The target is a ketosteroid isomerase-related protein from Actinomycetes: MSRNTETVETYLDGFRKNDHAQILSCLTDDIEWTVFGAFHLKGKEAYDAAIEGPGFVPPPRLEVVRMVEQGDTVMAELVGSVRRDTGEEMRMSMAEVFVMRDGKIAERRAWVIELKENDHR

The starting design is a 70-residue minibinder: SKNLSEASRQTLREIKEKADGLLAYLTYLLKKGATAEEILKKLSEANEADLDLIAEYADRIAAVADEWNQ

Co-folded model of the target and the binder:
Amino acid sequence: MSRNTETVETYLDGFRKNDHAQILSCLTDDIEWTVFGAFHLKGKEAYDAAIEGPGFVPPPRLEVVRMVEQGDTVMAELVGSVRRDTGEEMRMSMAEVFVMRDGKIAERRAWVIELKENDHR
Amino acid sequence: SKNLSEASRQTLREIKEKADGLLAYLTYLLKKGATAEEILKKLSEANEADLDLIAEYADRIAAVADEWNQ
């Protein structure tokens, strides 16, 4: 396992544990996070504020379907779920691009697709 | 948590509808006890896509912060 993929795995493990310190330790100070169709933010404080997501009960369940690395780019296919604070489970399929710098995540670009019941697995 | 006035709750609802990520960071900063000036500065630095909205809501955000810190 490469340094970059170890960082990404540690970062994902941080989400599974709702461990803000572990997640933030994997990021550069100038981290940029884009969720396409939703938001863009910069910096660890704004990142920290967005970790849990309003309206959801952490932690999410996250499974890495596959992960590939070329150069300073790590791409992951994820499936997962998170409980809404109203009690329902939100299931999702995700594609994420991590741009790495010095063994840390400098940019996270995410495509998050909510899975509808019985339509796609 | 805070017993906010209806005016402040309305401000937060409007921000949530227009920029959910901005609300998340605003709420975080309020919970940390940040001043109105600190909040507006940090929101602007972190949320470049929302600068027009931050400017439009600046006085109302400041009022929420002032109320929160009472």

The site on the target comprises a strand from Ala38 to Lys42, a helix bearing Glu45, Ala46, Asp48, Ala49 and Ala50, and a loop with Gly53 and Pro54. The binder lays its second helix against the target's helix and loop, while the end of its third helix and the following loop meet the strand. All structures and outcomes here are computed from predicted models of the interface, not measured. Each design is made from the best so far, the template, and compared with it.

We begin with Ala46Leu in the binder's third helix, where the alanine makes a backbone-to-backbone hydrogen bond with target Lys42. Relative to the template, the substitution makes the predicted interaction far weaker. The binder can no longer be placed reliably. Leucine has the same backbone groups, so its bulk may be keeping the two main chains apart.

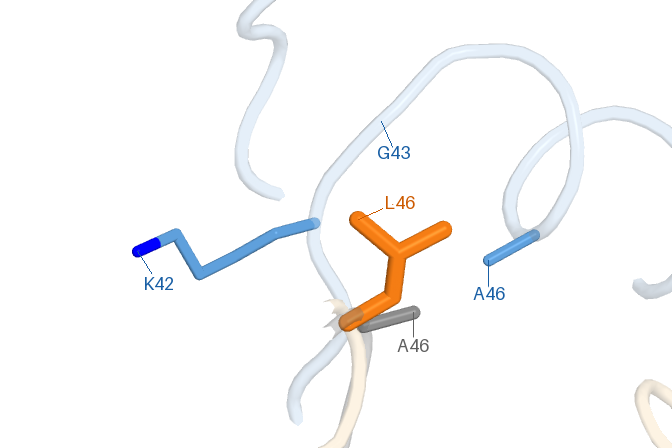
Binder Ala46Leu, with the old side chain in gray, the new one in orange, and target Lys42, Gly43 and Ala46 in blue. The close-ups each come from a single predicted structure, whose polar contacts are dashed; the text goes by what most predictions agree on, which may be fewer bonds.

Glu48Tyr replaces a binder loop residue that forms a salt bridge with target Lys42. If this substitution goes ahead, the template is expected to remain the better binder. The variant's position on the target is uncertain, plausibly because a neutral ring cannot supply the charge that pairs with the lysine.

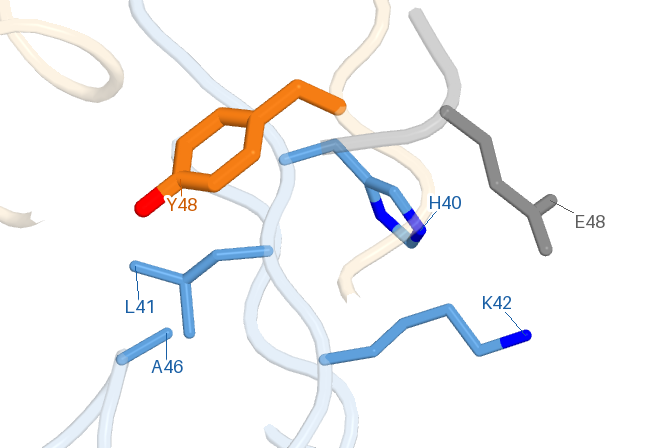
Binder Glu48Tyr beside target His40, Leu41, Lys42 and Ala46.

Ala46Gln puts a flexible, polar side chain on the binder residue whose backbone bonds to target Lys42. What it does is reduce predicted binding, and no dependable arrangement emerges. Since glutamine and leucine differ in polarity but are both larger than alanine, size is the likelier problem.

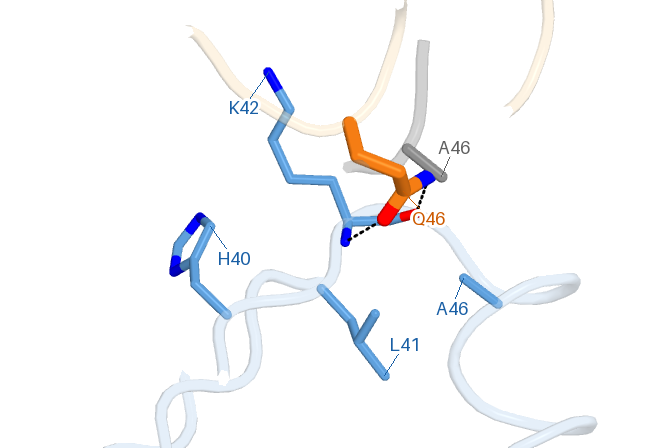
Binder Ala46Gln with target His40, Leu41, Lys42 and Ala46.

In the binder's second helix, Ala24Met lengthens a side chain that rests against target Pro54. The variant's computed affinity comes out ahead of the template's, and Met24 is carried forward. Methionine keeps Pro54 and also reaches target Phe39 and Ala50, although binder Tyr25 loses contact with target Ala49. The long, flexible side chain probably fills a nonpolar space between the target's strand, helix and loop.

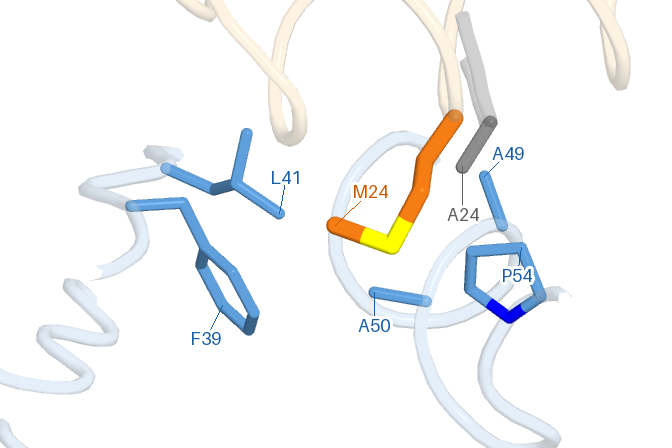
Binder Ala24Met among target Phe39, Leu41, Ala49, Ala50 and Pro54.

Met24Ala + Glu45Asp takes that methionine away from target Phe39, Ala50 and Pro54, and shortens a third-helix glutamate that grazes target Lys42. The result is predicted to be a much looser binder than the template, with no well-defined placement. Losing the methionine's packing probably contributes, but the aspartate's share is not tested separately.

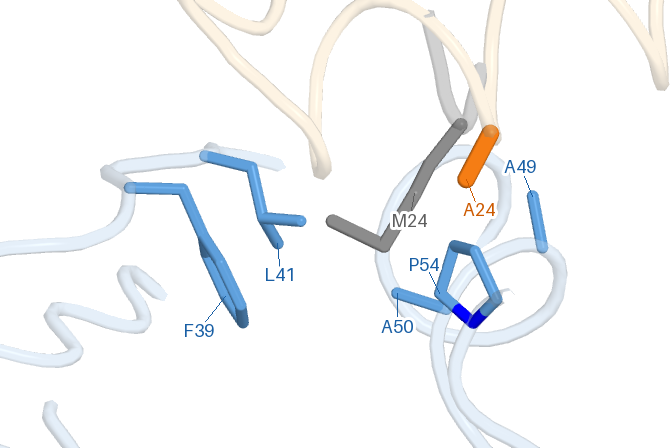
Binder Met24Ala with target Phe39, Leu41, Ala49, Ala50 and Pro54.

Asn47Phe changes a binder loop residue in light contact with target His40 and Leu41. Applied to this template, it strongly disfavors binding in the model. The complex is too uncertain to show what the ring touches, so the contacts offer no explanation.

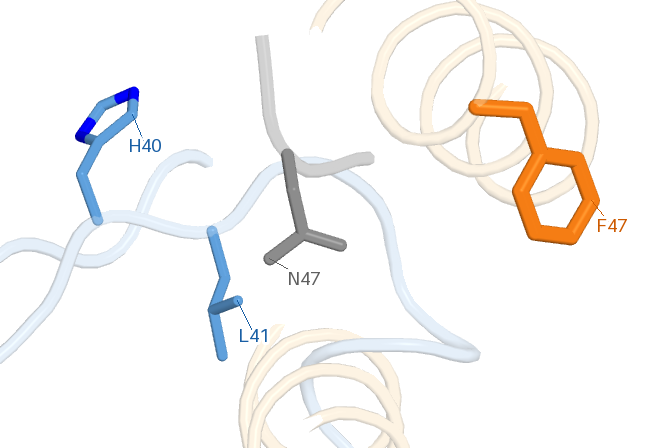
Binder Asn47Phe next to target His40 and Leu41.

Met24Gly removes the binder side chain that spans target Phe39, Ala50 and Pro54. Compared with the template, the modelled interaction becomes far weaker, and the binder finds no convincing seat. Glycine offers the nonpolar patch almost nothing, and its backbone freedom may also destabilize the second helix.

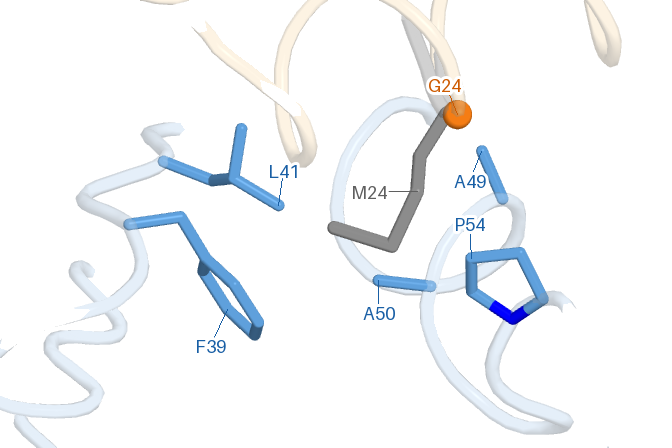
Binder Met24Gly facing target Phe39, Leu41, Ala49, Ala50 and Pro54.

Asp20Pro alters the start of the binder's second helix, where the aspartate has no consistent contact with the target. With this substitution, the template is outperformed in the prediction, so Pro20 joins Met24. The proline only brushes target Ala38, which hardly accounts for the gain. Proline often suits the first turn of a helix, and it may help fix the backbone in a useful shape.

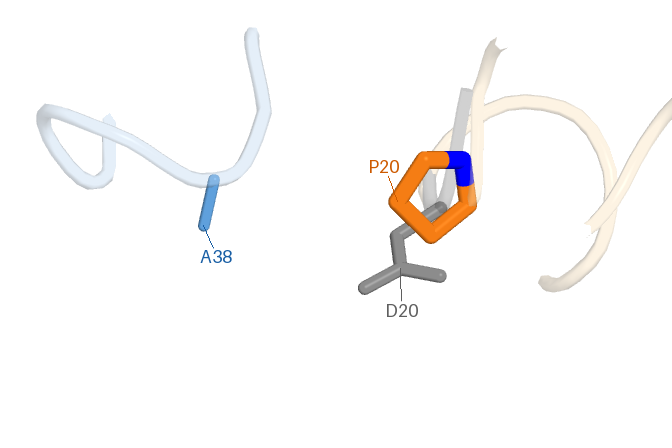
Binder Asp20Pro near target Ala38.

Tyr28Gln + Leu29Ile changes two neighbors farther along that helix. The tyrosine lies against target Glu45, Asp48 and Ala49 and hydrogen-bonds to Asp48, while the leucine just reaches target Glu45. The effect of the pair is to cut predicted binding sharply, leaving the binding mode unresolved. I suspect the loss of the broad aromatic surface, though isoleucine is also a poorer helix former than leucine, and this design cannot separate the two.

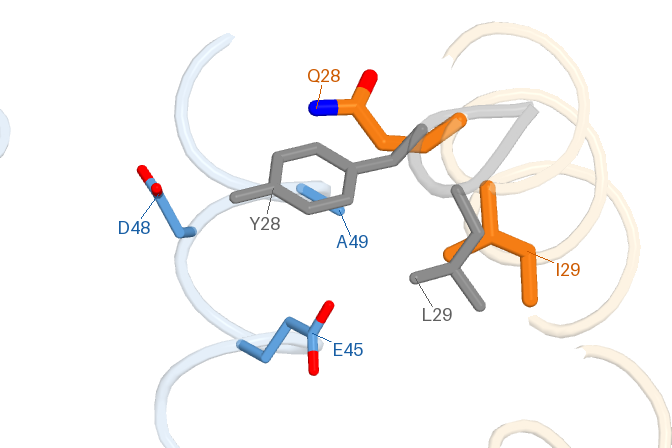
Binder Tyr28Gln + Leu29Ile opposite target Glu45, Asp48 and Ala49.

Tyr28Arg changes only the tyrosine, offering a positive charge where the ring meets target Glu45, Asp48 and Ala49. Set against the template, the predicted affinity falls far behind. Arginine keeps contact with Asp48 and Ala49 and even forms a salt bridge with Asp48, but it loses Glu45. An exposed ion pair from a flexible side chain seems a poor exchange for the ring's packing.

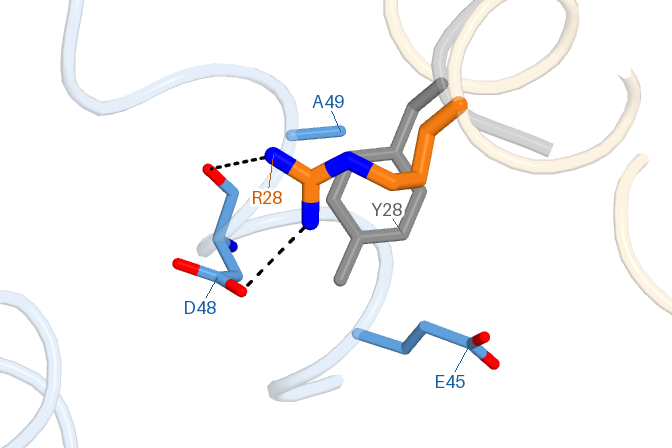
Binder Tyr28Arg with target Glu45, Asp48 and Ala49.

With Tyr28Leu, an aliphatic side chain replaces the ring over those same target helix residues. The resulting design is modelled as a far looser binder than the template. Leucine retains only target Ala49 and cannot make the hydrogen bond. Being hydrophobic and comfortable in a helix is apparently not enough here.

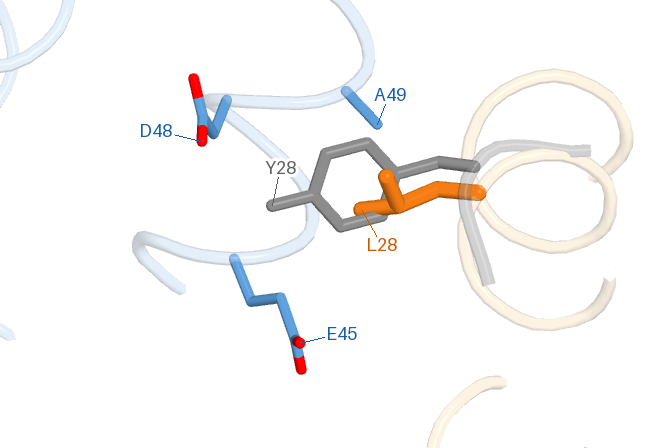
Binder Tyr28Leu beside target Glu45, Asp48 and Ala49.

Tyr25Phe + Tyr28Arg alters both binder tyrosines on the target helix. Tyr25 sits against target Glu45 and Ala46 and hydrogen-bonds to Glu45, while Tyr28 covers target Glu45, Asp48 and Ala49. Applied to the template, the pair heavily disfavors predicted binding. Phe25 preserves the packing but loses the hydrogen bond, and Arg28 again pairs with Asp48 while leaving Glu45. Because the arginine alone is already very costly, we cannot tell what the Tyr25 hydroxyl is worth.

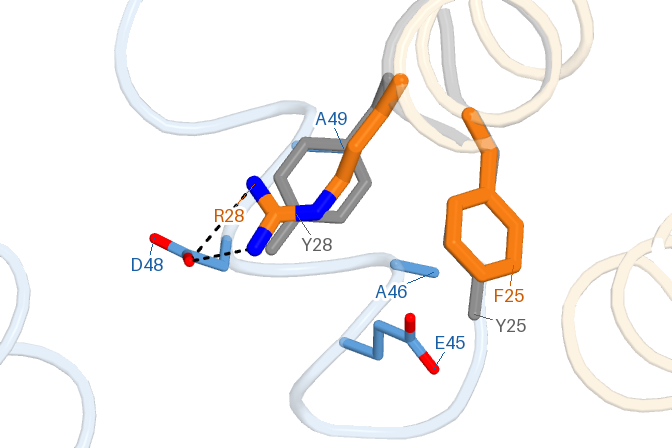
Binder Tyr25Phe + Tyr28Arg with target Glu45, Ala46, Asp48 and Ala49.

Asn47Phe now goes onto the template containing Pro20, again replacing an asparagine that skims target His40 and Leu41. Relative to that template, it makes the computed interaction stronger, and Phe47 is kept. The ring settles against target Leu41, a reasonable hydrophobic pairing. Only Asp20Pro distinguishes this design from the earlier Asn47Phe variant, so the outcome depends on the background. Perhaps the proline steadies the binder enough for the ring to find its partner, though the contacts do not show how.

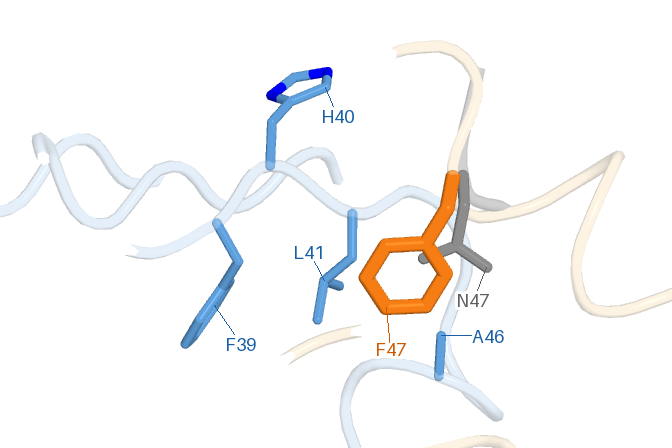
Binder Asn47Phe among target Phe39, His40, Leu41 and Ala46.

Tyr28Ile puts a beta-branched residue in place of the binder ring that covers target Glu45, Asp48 and Ala49. If it is made, the template is predicted to be the better binder by a wide margin. Like leucine, isoleucine reaches only Ala49. Arginine, leucine and isoleucine all give up target Glu45, which suggests that tyrosine's flat, extended shape is what suits this surface.

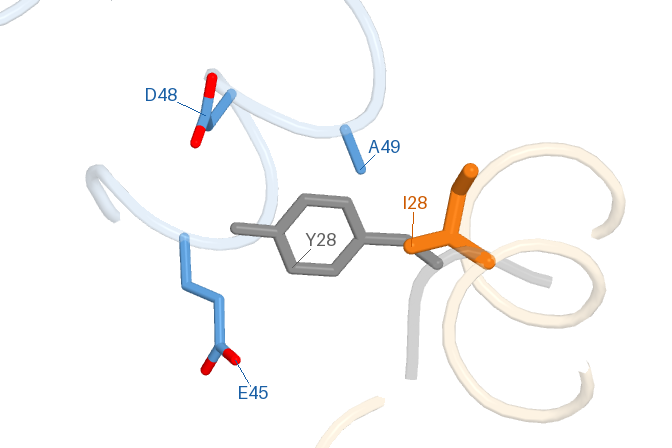
Binder Tyr28Ile facing target Glu45, Asp48 and Ala49.

Ala46Leu + Glu48Tyr changes the two binder residues that hold target Lys42, one through the backbone and one through a salt bridge. What the combination does is greatly reduce modelled binding, and no trustworthy complex results. Each substitution was unfavorable alone, and the template's intervening gains do not rescue the pair, presumably because the hold on Lys42 still matters.

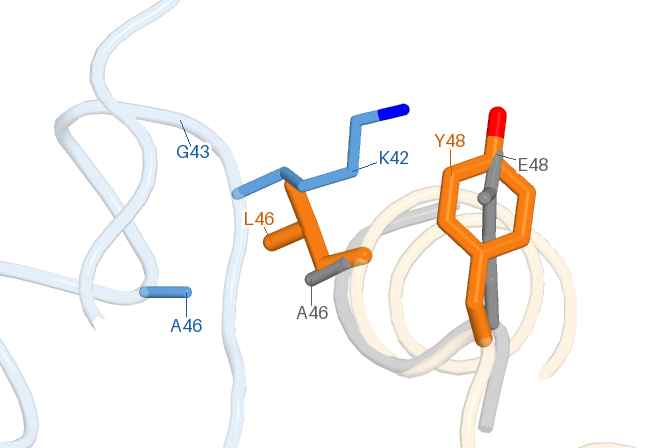
Binder Ala46Leu + Glu48Tyr near target Lys42, Gly43 and Ala46.

Gly21Pro + Ala49Asp replaces a glycine early in the binder's second helix, in marginal contact with target Phe39, and a binder loop alanine with no regular partner on the target. The predicted affinity comes out ahead of the template's, and both substitutions are carried forward. Pro21 rests against Phe39, and Asp49 hydrogen-bonds to target His40. Meanwhile binder Met24 gives up Phe39 and gains target Ala49 and Gly53. Proline against an aromatic ring and a carboxylate beside histidine are both sensible pairings, but neither can be credited alone.

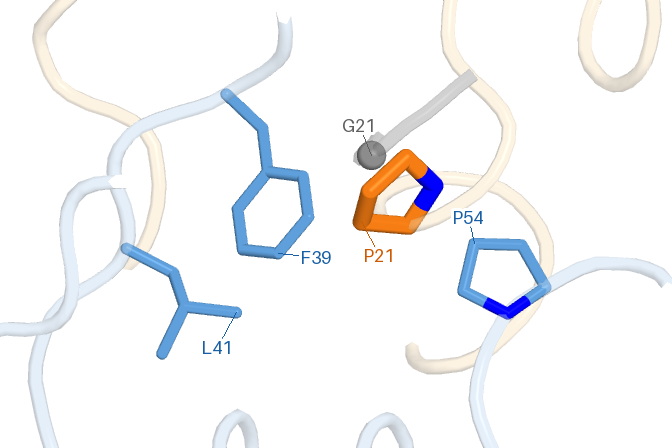
Binder Gly21Pro with target Phe39, Leu41 and Pro54.

Ala19Leu enlarges the loop residue just before the binder's second helix, where alanine makes no lasting contact with the target. This design is predicted to bind more tightly than the template and replaces it. Leucine makes glancing contact with target Ala38 and Phe39, while binder Tyr28 loses its hydrogen bond to target Asp48. Extra nonpolar cover at the rim may help, although such light contacts are a thin explanation. The lost hydrogen bond appears to be dispensable in this setting.

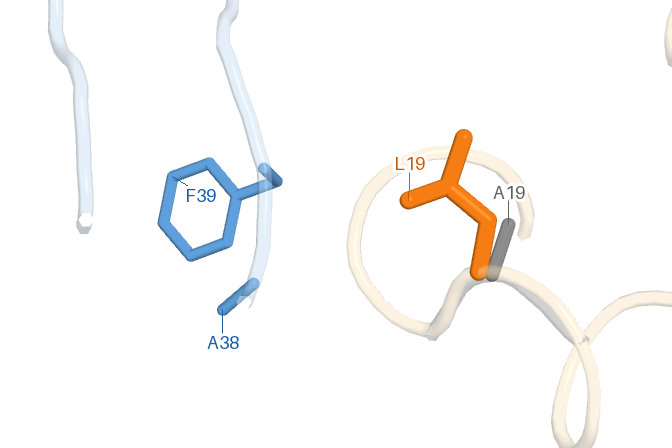
Binder Ala19Leu beside target Ala38 and Phe39.

The best design overall carries Ala19Leu + Asp20Pro + Gly21Pro + Ala24Met + Asn47Phe + Ala49Asp. Its interface is modelled with confidence, and it is predicted to bind far better than the starting design.

Its sequence is: SKNLSEASRQTLREIKEKLPPLLMYLTYLLKKGATAEEILKKLSEAFEDDLDLIAEYADRIAAVADEWNQ

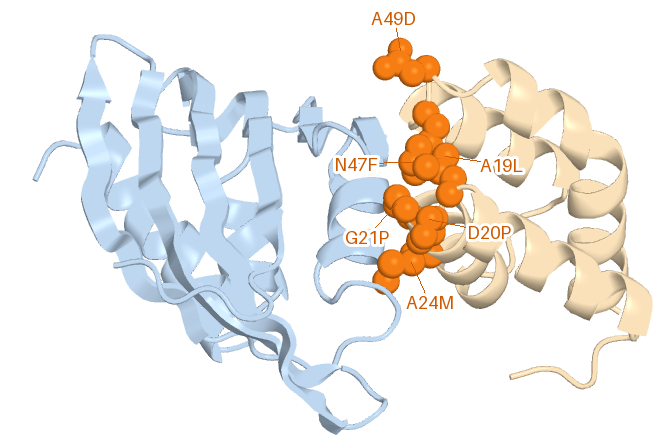
The whole final complex, with the target in pale blue, the binder in pale orange, and side chains that differ from the start as orange spheres.

Over the target's helix and loop, the predictions favor broad packing from the binder's second helix. Binder position 24 does best with a long, flexible hydrophobic side chain, with methionine finally covering target Ala49, Ala50, Gly53 and Pro54. Binder Tyr28 lies on target Glu45 and Ala49 and beats every replacement tried, though none of those is aromatic. Binder Tyr25 adds packing and a hydrogen bond to target Glu45, and binder Lys42 adds a salt bridge to the same residue, but neither is tested alone. At the start of the helix, the favored set is Leu19, Pro20 and Pro21, with the two prolines ending up against target Pro54 and Phe39, respectively.

Along the target's strand, the predictions favor a small residue at binder position 46 for the backbone hydrogen bond to target Lys42, and an acidic one at 48 for that lysine's charge. Binder Phe47 suits target Leu41 once Pro20 is present, and binder Asp49, tested only together with Pro21, gives target His40 a polar partner. The binder changes to avoid, according to these models, are shrinking residue 24, exchanging the ring at 28 for an aliphatic or positively charged side chain, adding bulk at 46, and giving up the negative charge at 48.